Scientist: A tyrosine on a strand of the target, Surface layer protein A domain-containing protein from Lactobacillaceae, meets both chains of our starting antibody Fv.

The target sequence is: MRKTTLVLTTVLATLTIGGGVSAQAATKVPVGMRHAWYQKLKDAKDPEFIKLTKNSIDSGSKAYHTKLKGARLQVIKKSGGWYQIGARGITNPTYKLKKLKIGGTKRTVLLKKYSKSSHYASVYLKGKKTVLPLANAEYFLK

The starting Fv is: VH: QITLKESGPTLVKPTQTLTLTCTFSGFSHPYSRYRASWIRQPPGKALEWLALIYYHDEKYNNPSLKSRLTVTKDTSKNQVVLTMTNMDPVDTATYYCARIDSHDAKFYWGQGTLVTVSS VL: DIQMTQSPSSLSTSVGDRVTITCRASQGIDSTVAWYQQKPGKAPKLLIYEASSLQSGVASRFSGSGSGTDFTFTISSLQPEDVATYFCQQRYSFHQTFGQGTKLEIK

Colleague: That is target Tyr64, contacted by heavy Arg35 and Ile100 and by light Arg91 and Gln96. Heavy and light always mean the antibody's chains, each numbered sequentially. All the structures and binding outcomes here are computed predictions, with no assay behind them.

Scientist: Take that Fv as the template. In CDR-H3, heavy His103 rests against target Asp43 and shares a backbone hydrogen bond with Lys45. What does serine in place of His103 do?

Colleague: Computed binding goes down sharply, and the mutant cannot be placed reliably on the target. Serine can still make backbone bonds, so this template may depend on the histidine ring's packing.

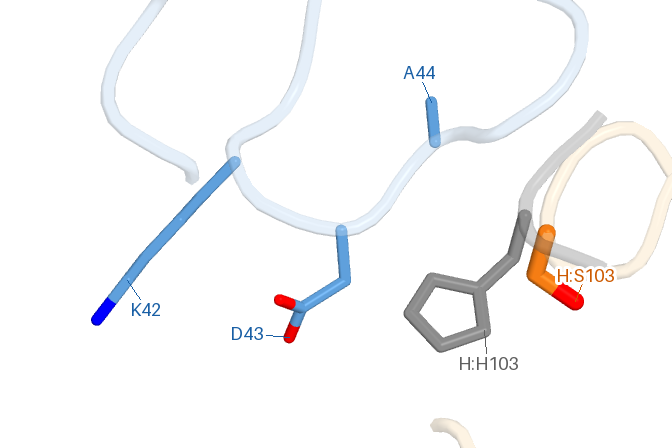
Serine in place of heavy His103, near target Lys42, Asp43 and Ala44, with the old side chain gray, the new one orange and target residues blue. These views use one predicted model apiece and draw its polar contacts as dashes; the discussion ignores those that don't recur across predictions.

Scientist: Heavy Tyr60, in CDR-H2, lies against target Ile90. What about tryptophan in place of Tyr60?

Colleague: It is a far poorer predicted binder, with no dependable arrangement to inspect. Perhaps the larger ring does not fit beside Ile90.

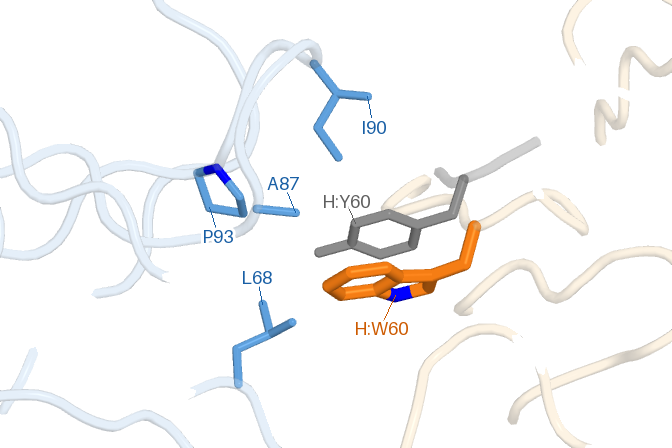
Tryptophan in place of heavy Tyr60, near target Leu68, Ala87, Ile90 and Pro93.

Scientist: Consider lysine in place of both heavy Tyr55 and heavy Ser102, with asparagine in place of light Ser93. Tyr55 hydrogen-bonds to target Gln39, Ser102 pairs with the backbone of target Lys45 and Asp46 and touches Pro47, and Ser93 grazes target Thr66.

Colleague: That mutant underperforms badly in silico, and its position is uncertain. Long, positive side chains might suit this lysine-rich surface poorly, but no edit can be blamed individually.

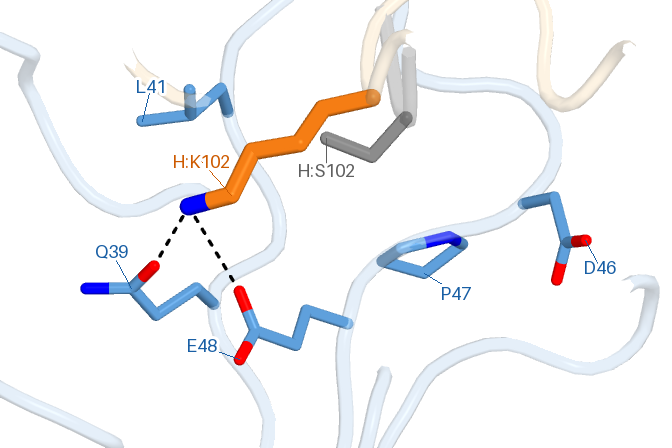
Lysine in place of heavy Ser102, near target Asp46, Pro47 and Glu48.

Scientist: How about methionine in place of heavy Glu58, serine in place of light Thr32 and tryptophan in place of light Arg91? Glu58 forms a salt bridge with target Lys112 and touches Pro93 and Tyr114. Thr32 brushes target His65, while Arg91 bonds to the backbone of target Ala63 and lies against Tyr64.

Colleague: It is far inferior by the score, and no trustworthy complex emerges. Tryptophan could crowd target Tyr64, and methionine cannot form the salt bridge, though these effects are not separable here.

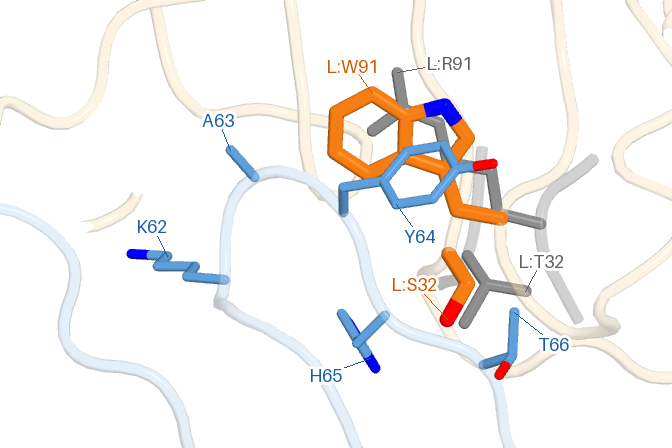
Tryptophan in place of light Arg91 and serine in place of light Thr32, overlaid on the template's pose near target Ala63, Tyr64 and His65.

Scientist: Suppose we have histidine in place of heavy Tyr54, tyrosine in place of heavy Asp57 and glutamine in place of light Tyr92. Tyr54 skims target Glu48 and Lys112, Asp57 just reaches target Tyr114, and Tyr92 pairs backbones with target Lys67.

Colleague: The mutant is predicted to bind much more weakly. Its placement is unresolved, and the old contacts, being marginal or made through the backbone, do not explain the drop.

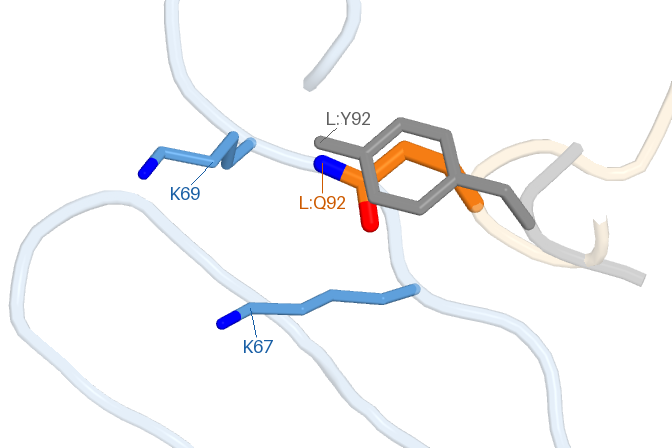
Glutamine in place of light Tyr92, near target Lys67 and Lys69.

Scientist: And arginine in place of heavy Ser102, phenylalanine in place of light Tyr92 and valine in place of light Ser93? Again, Ser102 bonds to target Lys45 and Asp46, Tyr92 bonds to target Lys67, and Ser93 hardly reaches target Thr66.

Colleague: Computed binding goes down steeply, leaving no reliable view of the contacts. Arginine may be too bulky where CDR-H3 meets the target backbone, but the light edits could also contribute.

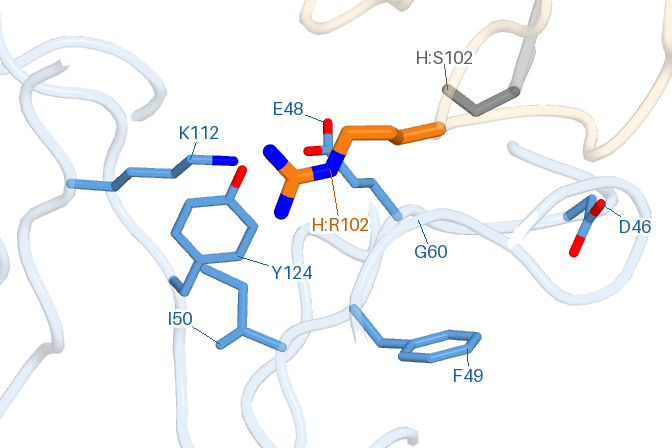
Arginine in place of heavy Ser102, overlaid on the template's pose near target Asp46, Glu48 and Gly60.

Scientist: What of tyrosine in place of heavy Ile100, serine in place of heavy His103 and asparagine in place of light Thr32? Ile100 touches target Tyr64, His103 meets target Asp43 and Lys45, and Thr32 brushes target His65.

Colleague: This mutant greatly outperforms the template in silico and replaces it, carrying all three edits forward. The pose shifts. Heavy Tyr100 hydrogen-bonds to target Asp46 and nestles against it, Ala63 and Tyr64. Heavy Ser103 keeps the backbone bond to target Lys45, and light Asn32 bonds to the backbone of target His65. Heavy Arg35 gains a salt bridge with target Glu48, while light Tyr49 leaves target Lys62.

Tyrosine's hydroxyl and asparagine's amide plausibly reach polar partners that the old side chains could not. Since Ser103 alone is harmful, its effect seems to depend on context, and neither companion edit can take sole credit.

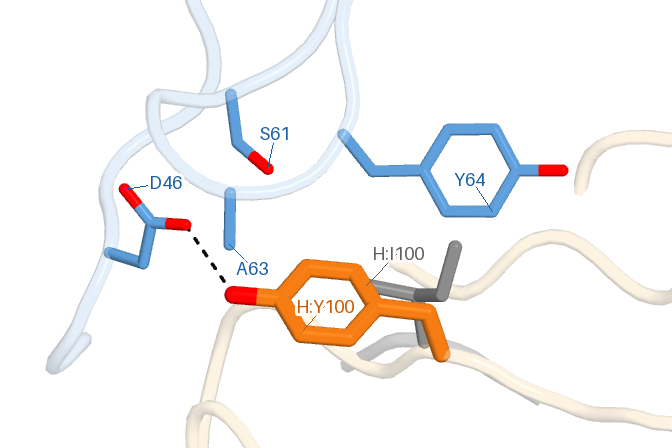
Tyrosine in place of heavy Ile100, near target Asp46, Ser61, Ala63 and Tyr64.

Scientist: Heavy Tyr55 now only skims target Gln39, Ser122 and Glu138. What happens with arginine in place of Tyr55?

Colleague: The result is a much poorer predicted binder. Arginine does form a salt bridge with target Glu138 and hydrogen bonds with Tyr114 and Ser122. However, heavy Arg35 loses its backbone partner at target Tyr64, and heavy Arg33 comes away from target Glu48. The local gains may come at the expense of the central fit.

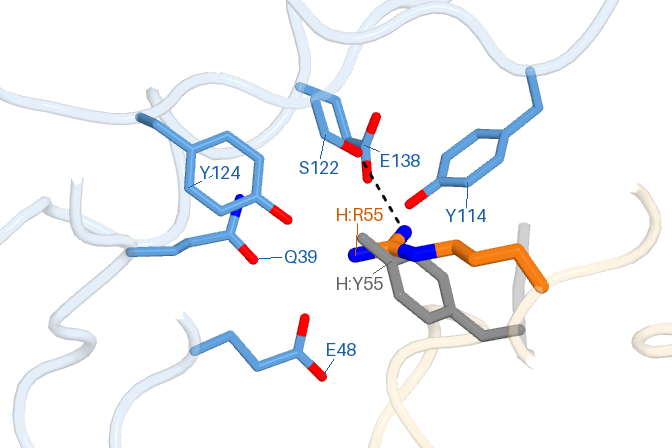
Arginine in place of heavy Tyr55, with the template overlaid on the new pose, near target Tyr114, Ser122 and Glu138.

Scientist: Heavy Ala36, in CDR-H1, has no persistent contact with the target. How does valine in place of Ala36 fare?

Colleague: It is predicted to bind more tightly, and it becomes the template. Valine makes no lasting contact either, and heavy Tyr100 loses its packing against target Asp46, so the contacts do not explain the gain. The larger hydrophobic side chain might steady the antibody beside heavy Arg35.

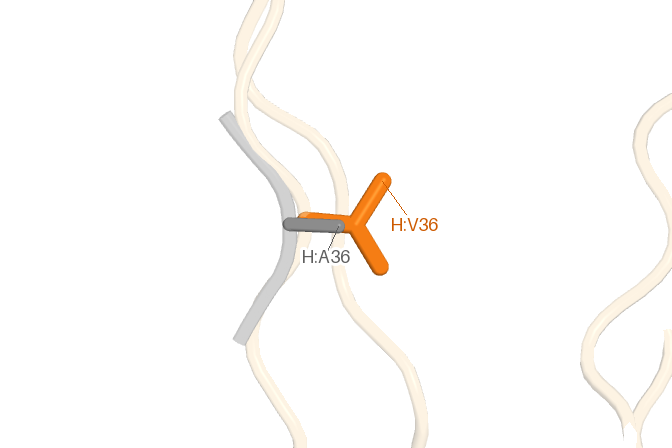
Valine in place of heavy Ala36, with no target residue close enough to draw.

Scientist: Light Tyr92, in CDR-L3, lies along target Lys67 and pairs with its backbone. What about tryptophan in place of Tyr92?

Colleague: By the score, that is far inferior. Tryptophan meets target Lys69 and Arg72 instead, the Lys67 bond disappears, and light Arg91 loses its bond to target Thr66. The bigger ring probably draws the loop off the strand, despite a new salt bridge from light Asp30 to target Lys69.

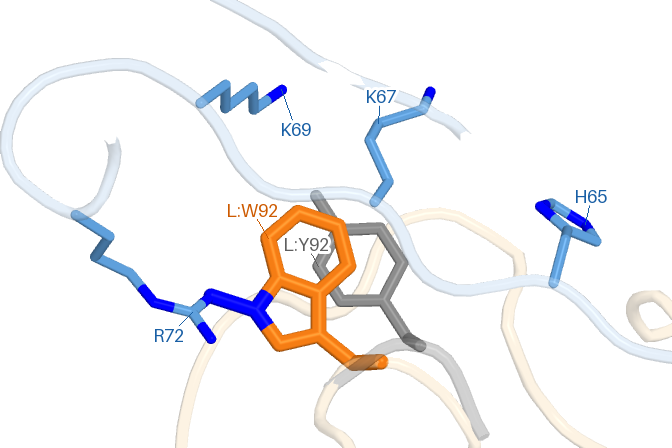
Tryptophan in place of light Tyr92, near target His65, Lys67, Lys69 and Arg72.

Scientist: Heavy Glu58 touches target Pro93 and pairs its charge with Lys112. What does glutamine in place of Glu58 do?

Colleague: Computed binding stays about level, so the template keeps glutamate. Glutamine still touches Pro93 and trades the salt bridge for a hydrogen bond to the backbone of target Thr91. That suggests the charge is dispensable when a similar polar side chain takes over.

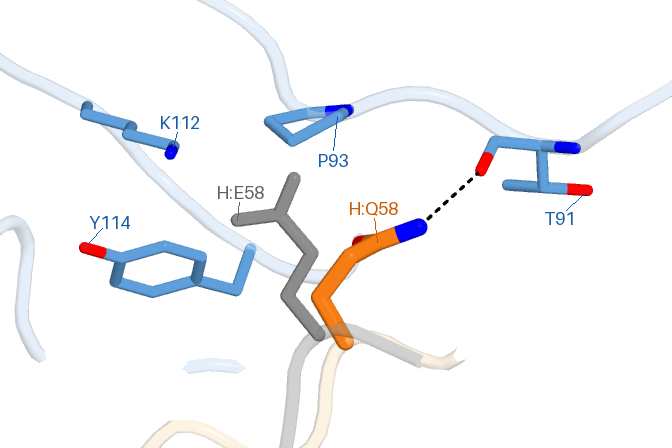
Glutamine in place of heavy Glu58, near target Thr91, Pro93, Lys112 and Tyr114.

Scientist: In CDR-H1, heavy Tyr31 leans on target Leu41, Lys42 and Leu134. And with tryptophan in place of Tyr31?

Colleague: The two perform about equally in silico, and the template stands. Tryptophan keeps both leucines and exchanges target Lys42 for Asp43 and Ala44, while heavy Ser102 loses its backbone bond to target Lys45. Gains and losses may cancel.

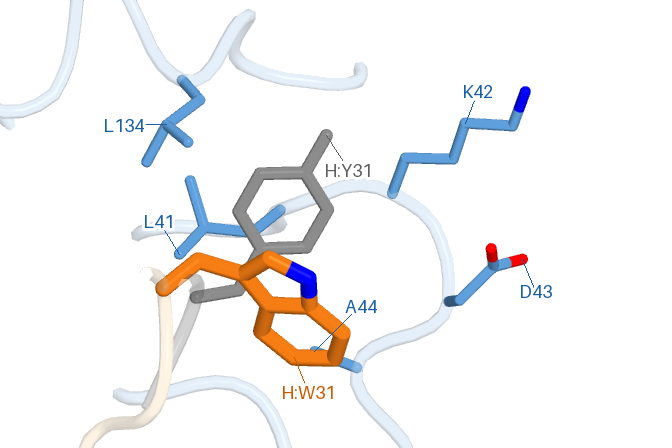
Tryptophan in place of heavy Tyr31, near target Leu41, Asp43, Ala44 and Leu134.

Scientist: Take tryptophan in place of heavy Tyr55, histidine in place of light Tyr49 and arginine in place of light Glu50. Tyr55 skims target Gln39, Ser122 and Glu138, framework Tyr49 touches target Ala63, and Glu50, in CDR-L2, hydrogen-bonds to target His65.

Colleague: That mutant underperforms the template in silico. Trp55 meets target Glu48 and His49 stays against Ala63, but Arg50 gives up His65 and sits near the positive target Lys62. Light Asn32 and Arg91 also lose bonds to the strand. Charge repulsion is a plausible cause, though the edits are not isolated.

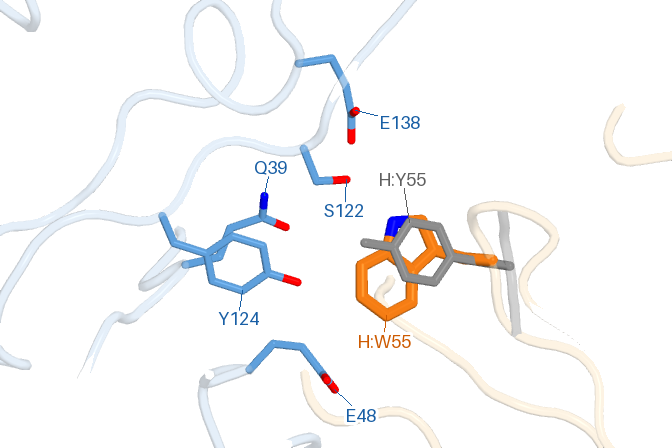
Tryptophan in place of heavy Tyr55, near target Gln39, Glu48, Ser122 and Glu138.

Scientist: Heavy Ser102 pairs with the backbone of target Lys45 and Asp46, and in this template also hydrogen-bonds to Glu48. What follows from histidine in place of Ser102?

Colleague: Computed binding goes down a long way. The backbone pairing survives and histidine bonds to target Ser61, but its bond to Glu48 is gone. Heavy Arg33 also leaves target Glu48, and heavy Phe107 leaves target Ala63. This spot seems to need a small residue, consistent with the earlier lysine and arginine mutants.

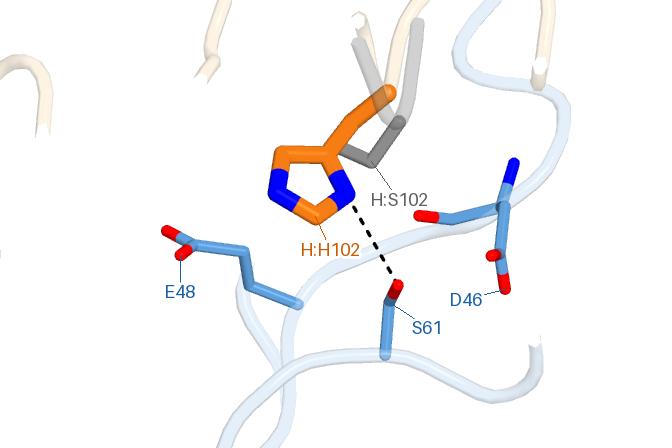
Histidine in place of heavy Ser102, near target Asp46, Glu48 and Ser61.

Scientist: And alanine in place of heavy Tyr31, which contacts target Leu41, Lys42 and Leu134?

Colleague: It is a comparable predicted binder, and tyrosine stays. Alanine loses Lys42 but still touches both leucines, so the aromatic ring apparently adds little.

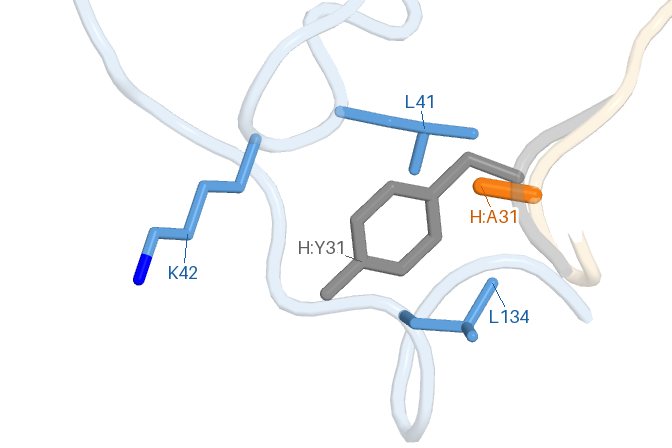
Alanine in place of heavy Tyr31, near target Leu41, Lys42 and Leu134.

Scientist: Which design comes out best overall?

Colleague: The one with valine in place of heavy Ala36, tyrosine in place of heavy Ile100, serine in place of heavy His103 and asparagine in place of light Thr32. It is a far better predicted binder than the start, with a confidently modelled interface.

Its sequence is: VH: QITLKESGPTLVKPTQTLTLTCTFSGFSHPYSRYRVSWIRQPPGKALEWLALIYYHDEKYNNPSLKSRLTVTKDTSKNQVVLTMTNMDPVDTATYYCARYDSSDAKFYWGQGTLVTVSS VL: DIQMTQSPSSLSTSVGDRVTITCRASQGIDSNVAWYQQKPGKAPKLLIYEASSLQSGVASRFSGSGSGTDFTFTISSLQPEDVATYFCQQRYSFHQTFGQGTKLEIK

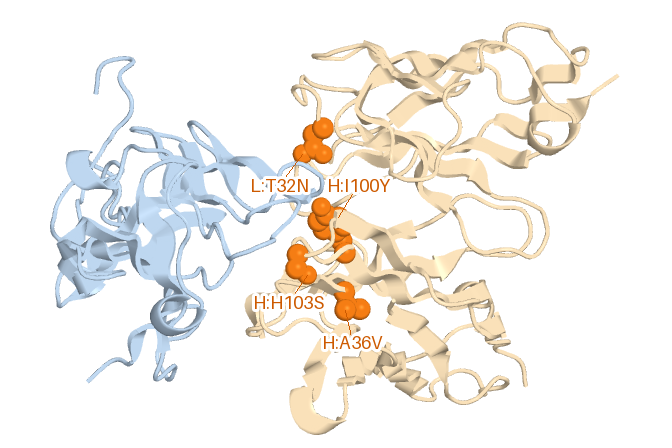
The whole final complex, with the target pale blue, the antibody pale orange and the side chains that differ from the start as orange spheres.

Scientist: So what does this target want from a binder?

Colleague: The predictions favor enclosing target Tyr64 with the rings of heavy Tyr100 and Phe107, the long side chains of heavy Arg35 and light Arg91, and hydrogen bonds from heavy Ser37 and light Gln96. They favor bonds to the target's backbone too, from small serines at heavy 102 and 103 along the Lys45 loop, and from light Asn32, Arg91 and Tyr92 along Ala63 to Lys67. Around these, charges are complementary: heavy Arg33 and Arg35 face target Glu138 and Glu48, and light Asp30 faces target Lys67. Valine is preferred to alanine at heavy 36, while heavy 31 tolerates large or small side chains and heavy 58 accepts a neutral amide.

They disfavor bulk at heavy 102, tryptophan at heavy 60 or light 92, arginine at heavy 55 and, less certainly, positive charge near target Lys62. Above all, they disfavor new peripheral contacts that cost hydrogen bonds to the strand around target Tyr64.